Engineer: The target is a pyridoxamine 5'-phosphate oxidase putative domain-containing protein from Nocardioidaceae.

Target sequence: MTAALVAESARRSRVCWLSYAYDEAGDRVRVEGRLVWHLWHEDALVVLSCPGPAEQVLPGIDRTGRVEVTMRSKDTKGRLLTWTGMVEVVEVGTASWSGHVEALLGVRLNLPDVDAAREDWAEHGIIVRIRPLPAPVG

Starting nanobody, numbered sequentially: QVQLQESGGGLVQAGGSLRLSCAASGTISSIKFTGWYRQAPGKERELVAGIYRDGETVYADSVKSRFTISRDNAKNTVYLQMNSLKPEDTAVYYCAASRNDGGGIDYWGQGTQVTVSS

Predicted structure:
């Protein structure tokens, strides 16, 4: 699995499937094959989780260290590719947060009030970067 | 403005089938994506199936091969055929539409209850 294939598939796809696990109230909760919208930005898969009618919620995404990402590859006629990524939460109030918000807004062409979206995402949203892990040895 | 109206929910035994309908009205030419979300008690809404204007379909793994999304452009209606239903499919199902391929939902229906008994 090459880094170039991952990046190209992520840039050209509209959605991906995320599988991960996190702890909640003493239980290990699994999320399997959850369909999400994403953006490929600066060598990572970027996903916004935000409550409210316009967006999507990924429970526990900020409390997992790893995620399996499945996406369609247009270079392979829609074959699925699955890779493991490290999850990094983008901290609100940083330049990185602002850069990711602007990148996300750039693909949200139908938002009626982008300033309201910026405020809502900062107050209630979670942005993660999911970077591909190196392929396993073997 | 777009209005979405769901229908077809109900009570069904495990292993059974239902077909949900989502009729759209208003300025529907702007819609690039129509999807079905579900929300089970105590859980967040999740996208279970979607269809883009170009006909591409996507499904969550939990429903793949059991659910089929389709569209009748003459009736401005999107369907969700749900087969081999399981109790864990019990939820309120919402039709949703977006004017944008890159994410974000613009319009929601009011929801229709699906209950799958064991």
């Amino acid at each position: 699995m090459t880094a170039a294939l991952v990046a190209e598939s992520a840039r050209r796809s509209r959605v991906c499937w995320l599988s991960y696990a996190y702890d909640e109230a003493g239980d290990r909760v699994r999320v399997e094959g959850r369909l999400v919208w994403h953006l490929w930005h600066e060598d990572a898969l970027v996903v916004l989780s935000c409550p409210g009618p316009a967006e999507q919620v990924l429970p526990g995404i900020d409390r997992t260290g790893r995620v399996e990402v499945t996406m369609r590859s247009k270079d392979t006629k829609g074959r699925l590719l699955t890779w493991t990524g490290m999850v990094e939460v983008v901290e609100v109030g940083t330049a990185s947060w602002s850069g990711h918000v602007e990148a996300l807004l750039g693909v949200r062409l139908n938002l009626p009030d982008v300033d309201a979206a910026r405020e809502d995402w900062a107050e209630h949203g979670i942005i993660v970067r999911i970077r591909p892990l190196p392929a396993p040895v073997g | 403005q777009v209005q979405l109206q769901e229908s077809g929910g109900g009570l069904v035994q495990a292993g059974g089938s239902l077909r949900l309908s989502c009729a759209a009205s208003g300025t529907i030419s702007s819609i690039k994506f129509t999807g079905w979300y579900r929300q089970a008690p105590g859980k967040e809404r999740e996208l279970v199936a979607g269809i883009y204007r170009d006909g591409e379909t996507v499904y969550a793994d939990s429903v793949k091969s059991r659910f089929t999304i389709s569209r009748d452009n003459a009736k401005n209606t999107v369907y969700l055929q749900m087969n081999s239903l399981k109790p864990e499919d019990t939820a309120v199902y919402y039709c949703a539409a977006s004017r944008n391929d890159g994410g974000g939902i613009d319009y929601w229906g009011q929801g229709t209850q699906v209950t799958v008994s064991s």

Analyst: Every structure and binding outcome here is an in silico prediction, not a measurement.

Engineer: What does T57I do together with R99D, that is, T57->I/R99->D?

Analyst: It underperforms the starting design, our reference, by a wide margin in silico. In the reference, binder T57 in CDR2 hydrogen-bonds through its backbone to target R72, while R99 in CDR3 rests against target N110 and bonds to its backbone. The variant has no reliable placement, so neither change can be singled out.

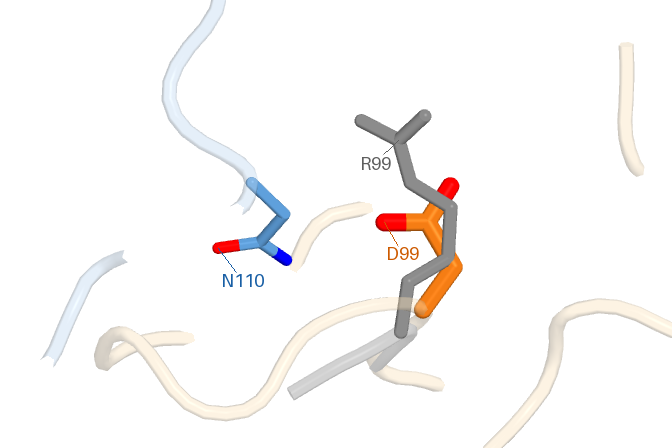
R99->D is overlaid on the reference pose near target N110, with the old side chain gray, the new one orange and target residues blue. Dashes in these pictures mark polar contacts in a single prediction; the text follows the consensus of the predictions, so the two can differ.

Engineer: How about G103->P/G104->K in CDR3?

Analyst: This variant falls far below the reference in silico. Both binder glycines only graze target W37 and R108, with G104 also near A54, and the model cannot place the variant convincingly. Proline may restrict a bend the loop needs, and lysine may be unwelcome beside the positive R108.

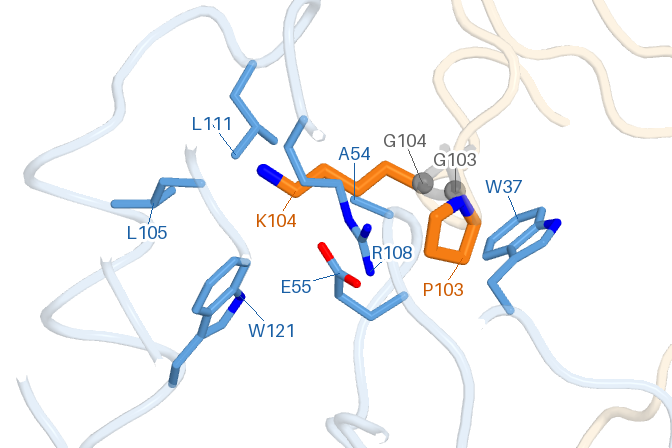
G103->P/G104->K is overlaid on the reference pose, with target W37, A54, E55 and R108 nearby.

Engineer: And I105->L/D106->N, further along that loop?

Analyst: It underperforms heavily in silico. Binder I105 lies against target W37 and makes a backbone hydrogen bond with A54, while D106 just brushes target N110. No dependable pose emerges afterward. Leucine branches differently from isoleucine and might fit W37 less well, but the loss of aspartate's charge is mixed in.

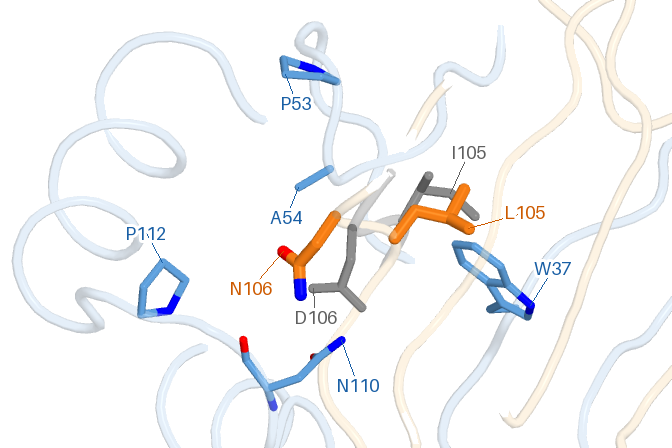
I105->L/D106->N is overlaid on the reference pose beside target W37, P53, A54 and N110.

Engineer: What happens with G104->W/D106->L?

Analyst: The result is a large drop in silico. These CDR3 positions originally make only glancing contact, G104 with target W37, A54 and R108, and D106 with target N110. The variant's position is unresolved. Light contact need not mean spare room, and tryptophan could crowd the loop.

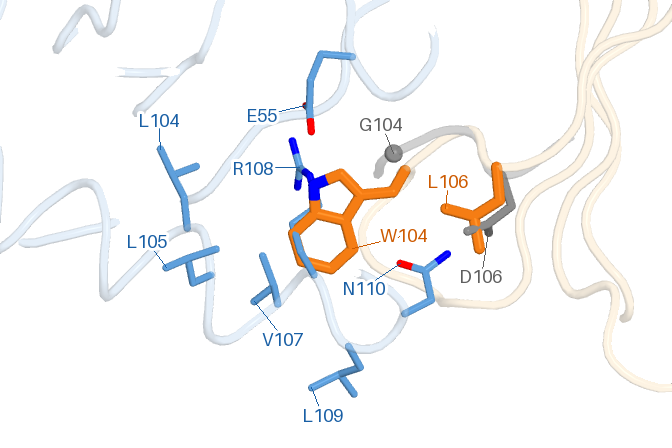
G104->W/D106->L is overlaid on the reference pose near target E55, V107, R108 and N110.

Engineer: What about Y52->S/S98->T?

Analyst: In silico, it does much worse than the reference. Binder Y52 in CDR2 leans on target R14, whereas S98 in CDR3 has no consistent partner. The variant finds no settled pose. An aromatic ring offers arginine a broad surface that serine cannot, which is a plausible cause, though threonine could also disturb CDR3.

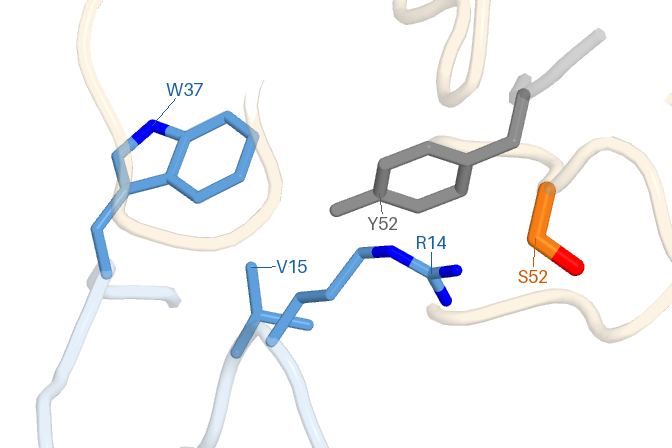
Y52->S is shown with target R14, V15 and W37.

Engineer: How does R99->S/G103->F fare?

Analyst: It plainly underperforms in silico. Binder S99 still hydrogen-bonds to target N110, but lacks arginine's packing there. F103 goes well beyond glycine's light touch, pressing against target R14, W37 and V107 and bonding through its backbone to R108. The added contact brings no net gain, and the contacts alone don't explain why.

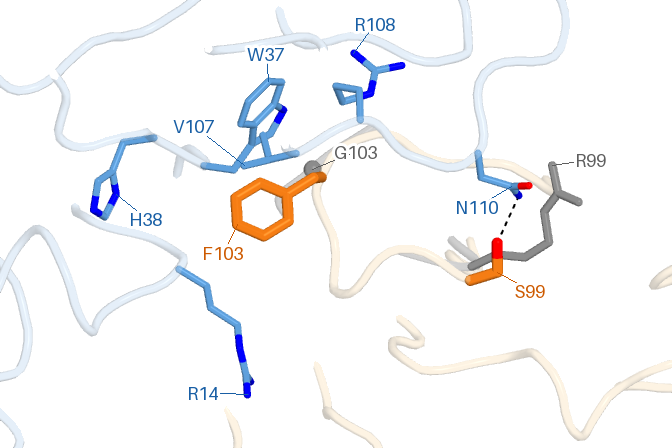
R99->S/G103->F is shown among target R14, W37, V107, R108 and N110.

Engineer: And if Y52->S is paired with I105->L?

Analyst: That pairing trails the reference badly in silico. It alters both the CDR2 ring against target R14 and the CDR3 side chain against target W37, and no trustworthy pose remains. Each change has now fared poorly with different partners, which casts suspicion on both without isolating either.

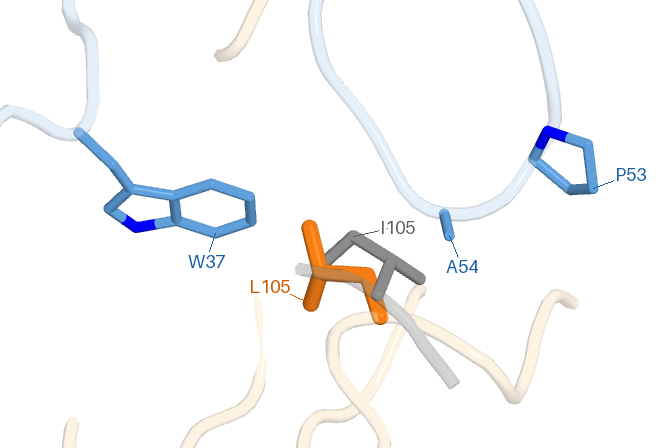
I105->L is overlaid on the reference pose with target W37, P53 and A54.

Engineer: What does D54->A/T57->M do in CDR2?

Analyst: It underperforms by a large margin in silico. In the reference, binder D54 forms a salt bridge with target R14, and T57's backbone bonds to target R72. The variant cannot be placed with confidence. Methionine could in principle keep a backbone bond, but alanine cannot pair with a charge, so I suspect the loss of D54.

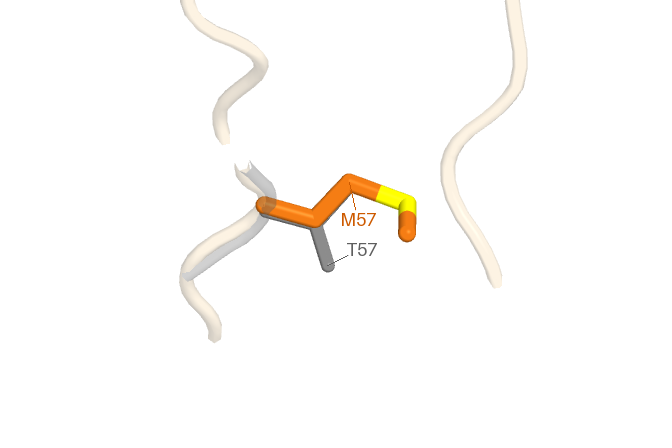
T57->M is overlaid on the reference pose, with no target residue close enough to be drawn.

Engineer: What about E56->Q/V58->Y, also in CDR2?

Analyst: The reference outperforms it by far in silico. Binder E56 originally forms salt bridges with target R14 and R72, and V58 nestles against target V15 and L35. The variant docks differently: Q56 meets target M86 and E88 and hydrogen-bonds to R131, while Y58 bonds to R66 and also lies against M86 and L133. Losing the charge, or enlarging a snug hydrophobic side chain, may make the original site less favorable.

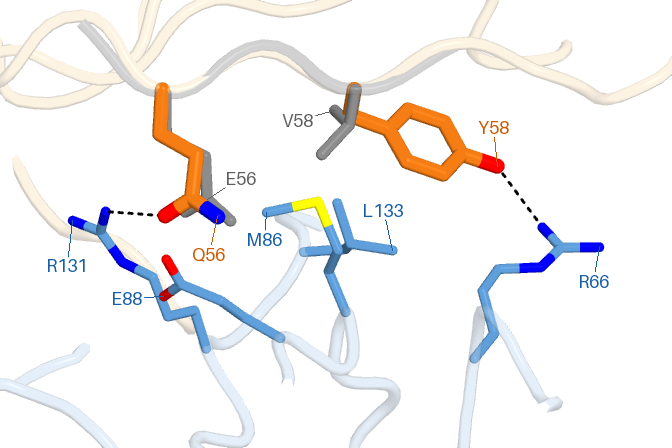
E56->Q/V58->Y is shown with the old binder laid onto the new pose, near target R66, M86, E88, R131 and L133.

Engineer: How does S98->K/G104->L compare?

Analyst: It shows a steep decline in silico, with no credible pose. Binder S98 has no steady target contact to lose, and G104 only skims target W37, A54 and R108. Lysine, tryptophan and leucine at 104 all appear in poor variants, suggesting that CDR3 needs glycine's small size or flexibility, though each comes with another change.

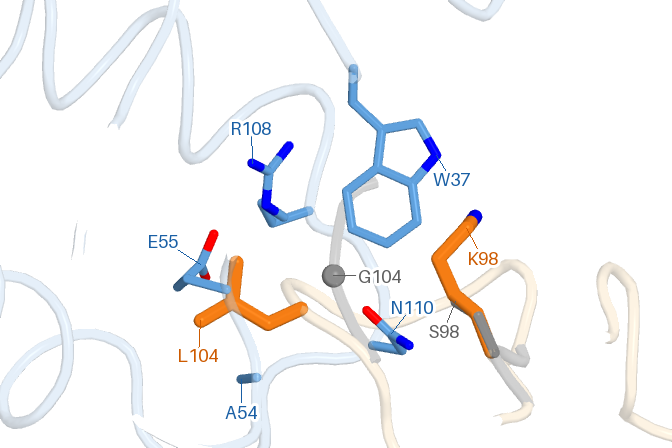
S98->K/G104->L is overlaid on the reference pose near target W37, A54, E55, R108 and N110.

Engineer: What comes of Y52->F/D106->N?

Analyst: It greatly outperforms the reference in silico. Binder F52 keeps tyrosine's contact with target R14 and adds target W37, while N106 only brushes target N110, as aspartate does. The binder's framework Y37 also gains a hydrogen bond to target W37. Dropping the hydroxyl may let the ring settle into a more hydrophobic spot, although neutralizing 106 could contribute. Both changes carry forward as the new reference.

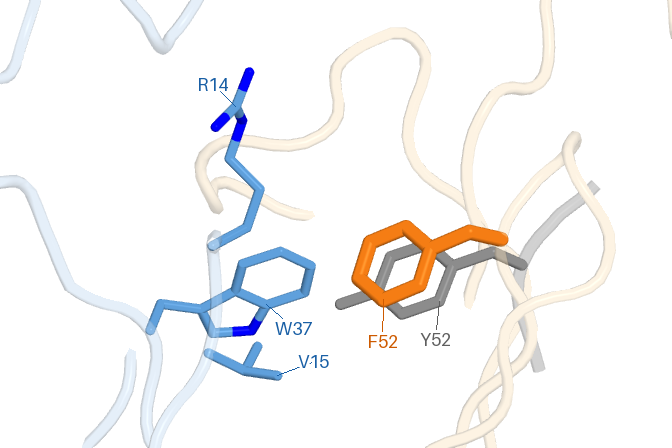
Y52->F is shown beside target R14, V15 and W37.

Engineer: What does T57->I/R99->D do on this new reference?

Analyst: Here it clearly outperforms in silico. Binder I57 retains the backbone bond to target R72, and D99 rests against target N110, as R99 does in this reference. Binder F52 now also reaches target V15, and framework A60 meets target L35. Aspartate may suit the arginine-rich surface, or isoleucine may help seat CDR2. The same pair does very poorly on the starting design, so its effect depends on the background. Both changes join the reference.

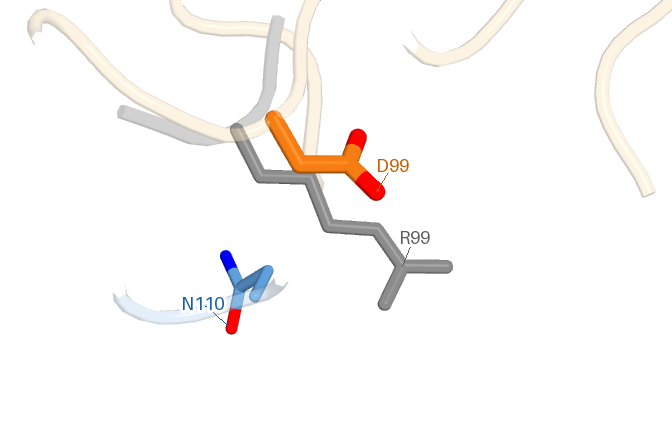
R99->D is shown next to target N110.

Engineer: And F52->G/D99->S from there?

Analyst: This one underperforms severely in silico. Binder F52 spans target R14, V15 and W37, and D99 touches target N110, but the variant has no well-defined pose. Glycine removes the ring altogether. Together with the serine variants at 52, that suggests an aromatic side chain matters there, though D99->S may share the cost.

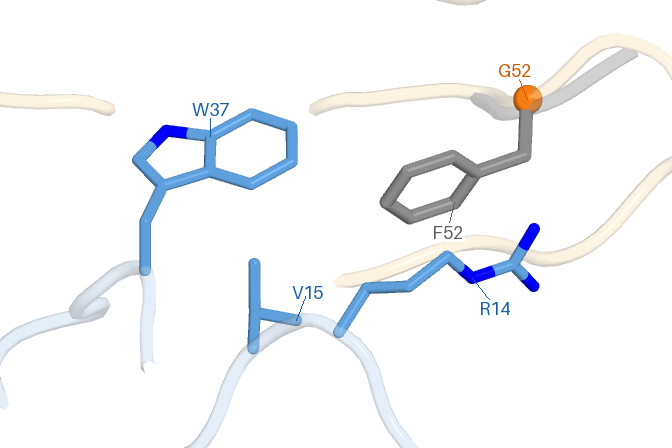
F52->G is overlaid on the reference pose with target R14, V15 and W37.

Engineer: How about D99->H/D101->E in CDR3?

Analyst: It roughly matches the reference in silico. Binder H99 still sits against target N110, and E101 preserves both the packing and the salt bridge with target R14, though binder F52 loses touch with target V15. Either acid seems able to reach R14, and 99 apparently need not be negative. The reference stays as it is.

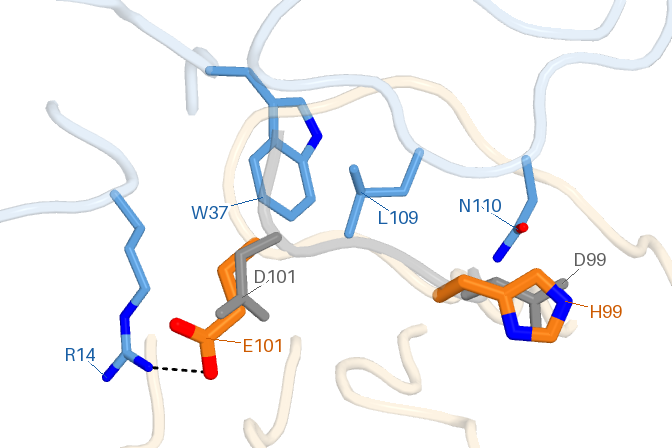
D99->H/D101->E is shown with target R14, W37, L109 and N110.

Engineer: What is the effect of Y59->Q/G102->L?

Analyst: It distinctly underperforms in silico. Binder Q59 in CDR2 keeps the backbone bond to target W17. L102 in CDR3 keeps glycine's backbone bond to target R108 and adds contact with R14 and V107. The contacts don't account for the decline, though leucine might strain the loop, or the tyrosine ring might support CDR2.

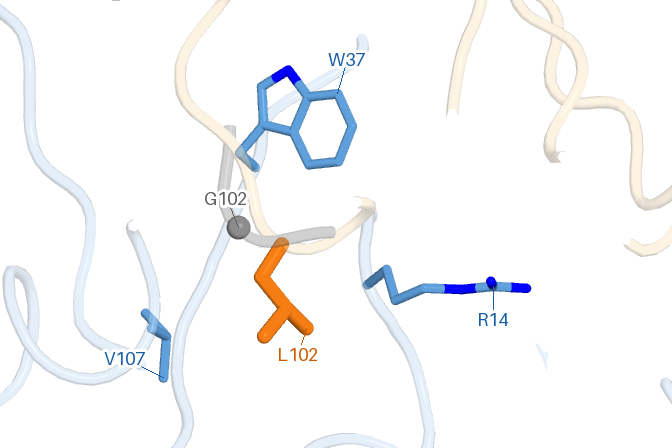
G102->L is shown near target R14, W37 and V107.

Engineer: And E56->Q/Y59->M?

Analyst: It lands far behind the reference in silico. The pose shifts, with binder Q56 trading the salt bridges to target R14 and R72 for a hydrogen bond to R66, and M59 losing the bond to target W17. Binder E46 also parts from target R34, F52 from R14, and A60 from L35. Both variants carrying E56->Q move on the target, suggesting that this charge helps hold the pose.

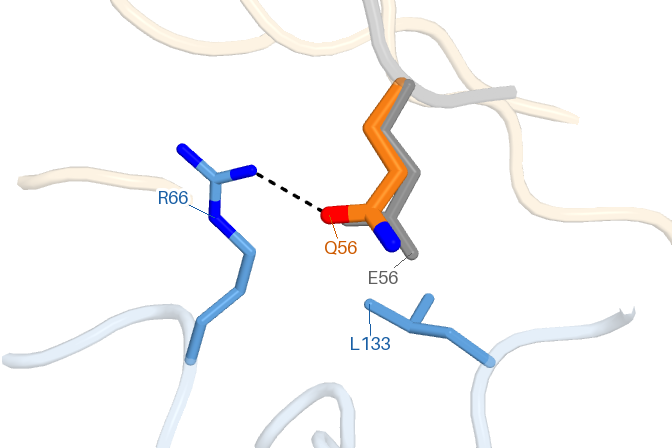
E56->Q is shown with the old binder laid onto the new pose, near target R66 and L133.

Engineer: Which design is best overall?

Analyst: The one carrying Y52->F/T57->I/R99->D/D106->N. It far outperforms the start in silico and has a confidently predicted interface.

Its sequence is: QVQLQESGGGLVQAGGSLRLSCAASGTISSIKFTGWYRQAPGKERELVAGIFRDGEIVYADSVKSRFTISRDNAKNTVYLQMNSLKPEDTAVYYCAASDNDGGGINYWGQGTQVTVSS

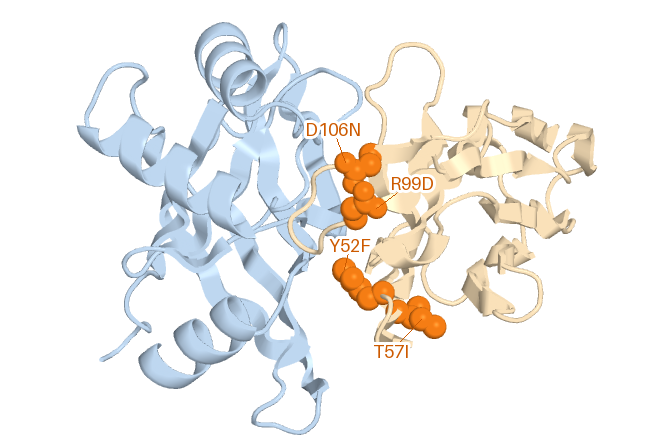
The whole final complex shows the target in pale blue, the binder in pale orange and the side chains that differ from the start as orange spheres.

Engineer: What does this target want from a binder?

Analyst: The predictions favor acidic side chains facing its arginines: binder D54 and an aspartate or glutamate at 101 for R14, E56 for R14 and R72, and framework E46 for R34. They also favor hydrophobic cover over the target's strands, with binder F52 against V15 and W37 as well as R14, F33 against W37, V58 against V15, W17 and L35, and L47 and A60 against L35.

Backbone bonds add to the modelled interface, joining binder 57, 59, 61, 102 and 105 to target R72, W17, G33, R108 and A54, respectively. Position 99 looks fairly tolerant in the improved background.

Since every variant pairs changes, the cautions are inferences. The predictions argue against removing the ring at binder 52, neutralizing 54 or 56, enlarging V58, replacing Y59, or swapping I105 for leucine. They also favor keeping glycine at 102 to 104, where larger side chains accompany poorer predicted binding even when they add contact.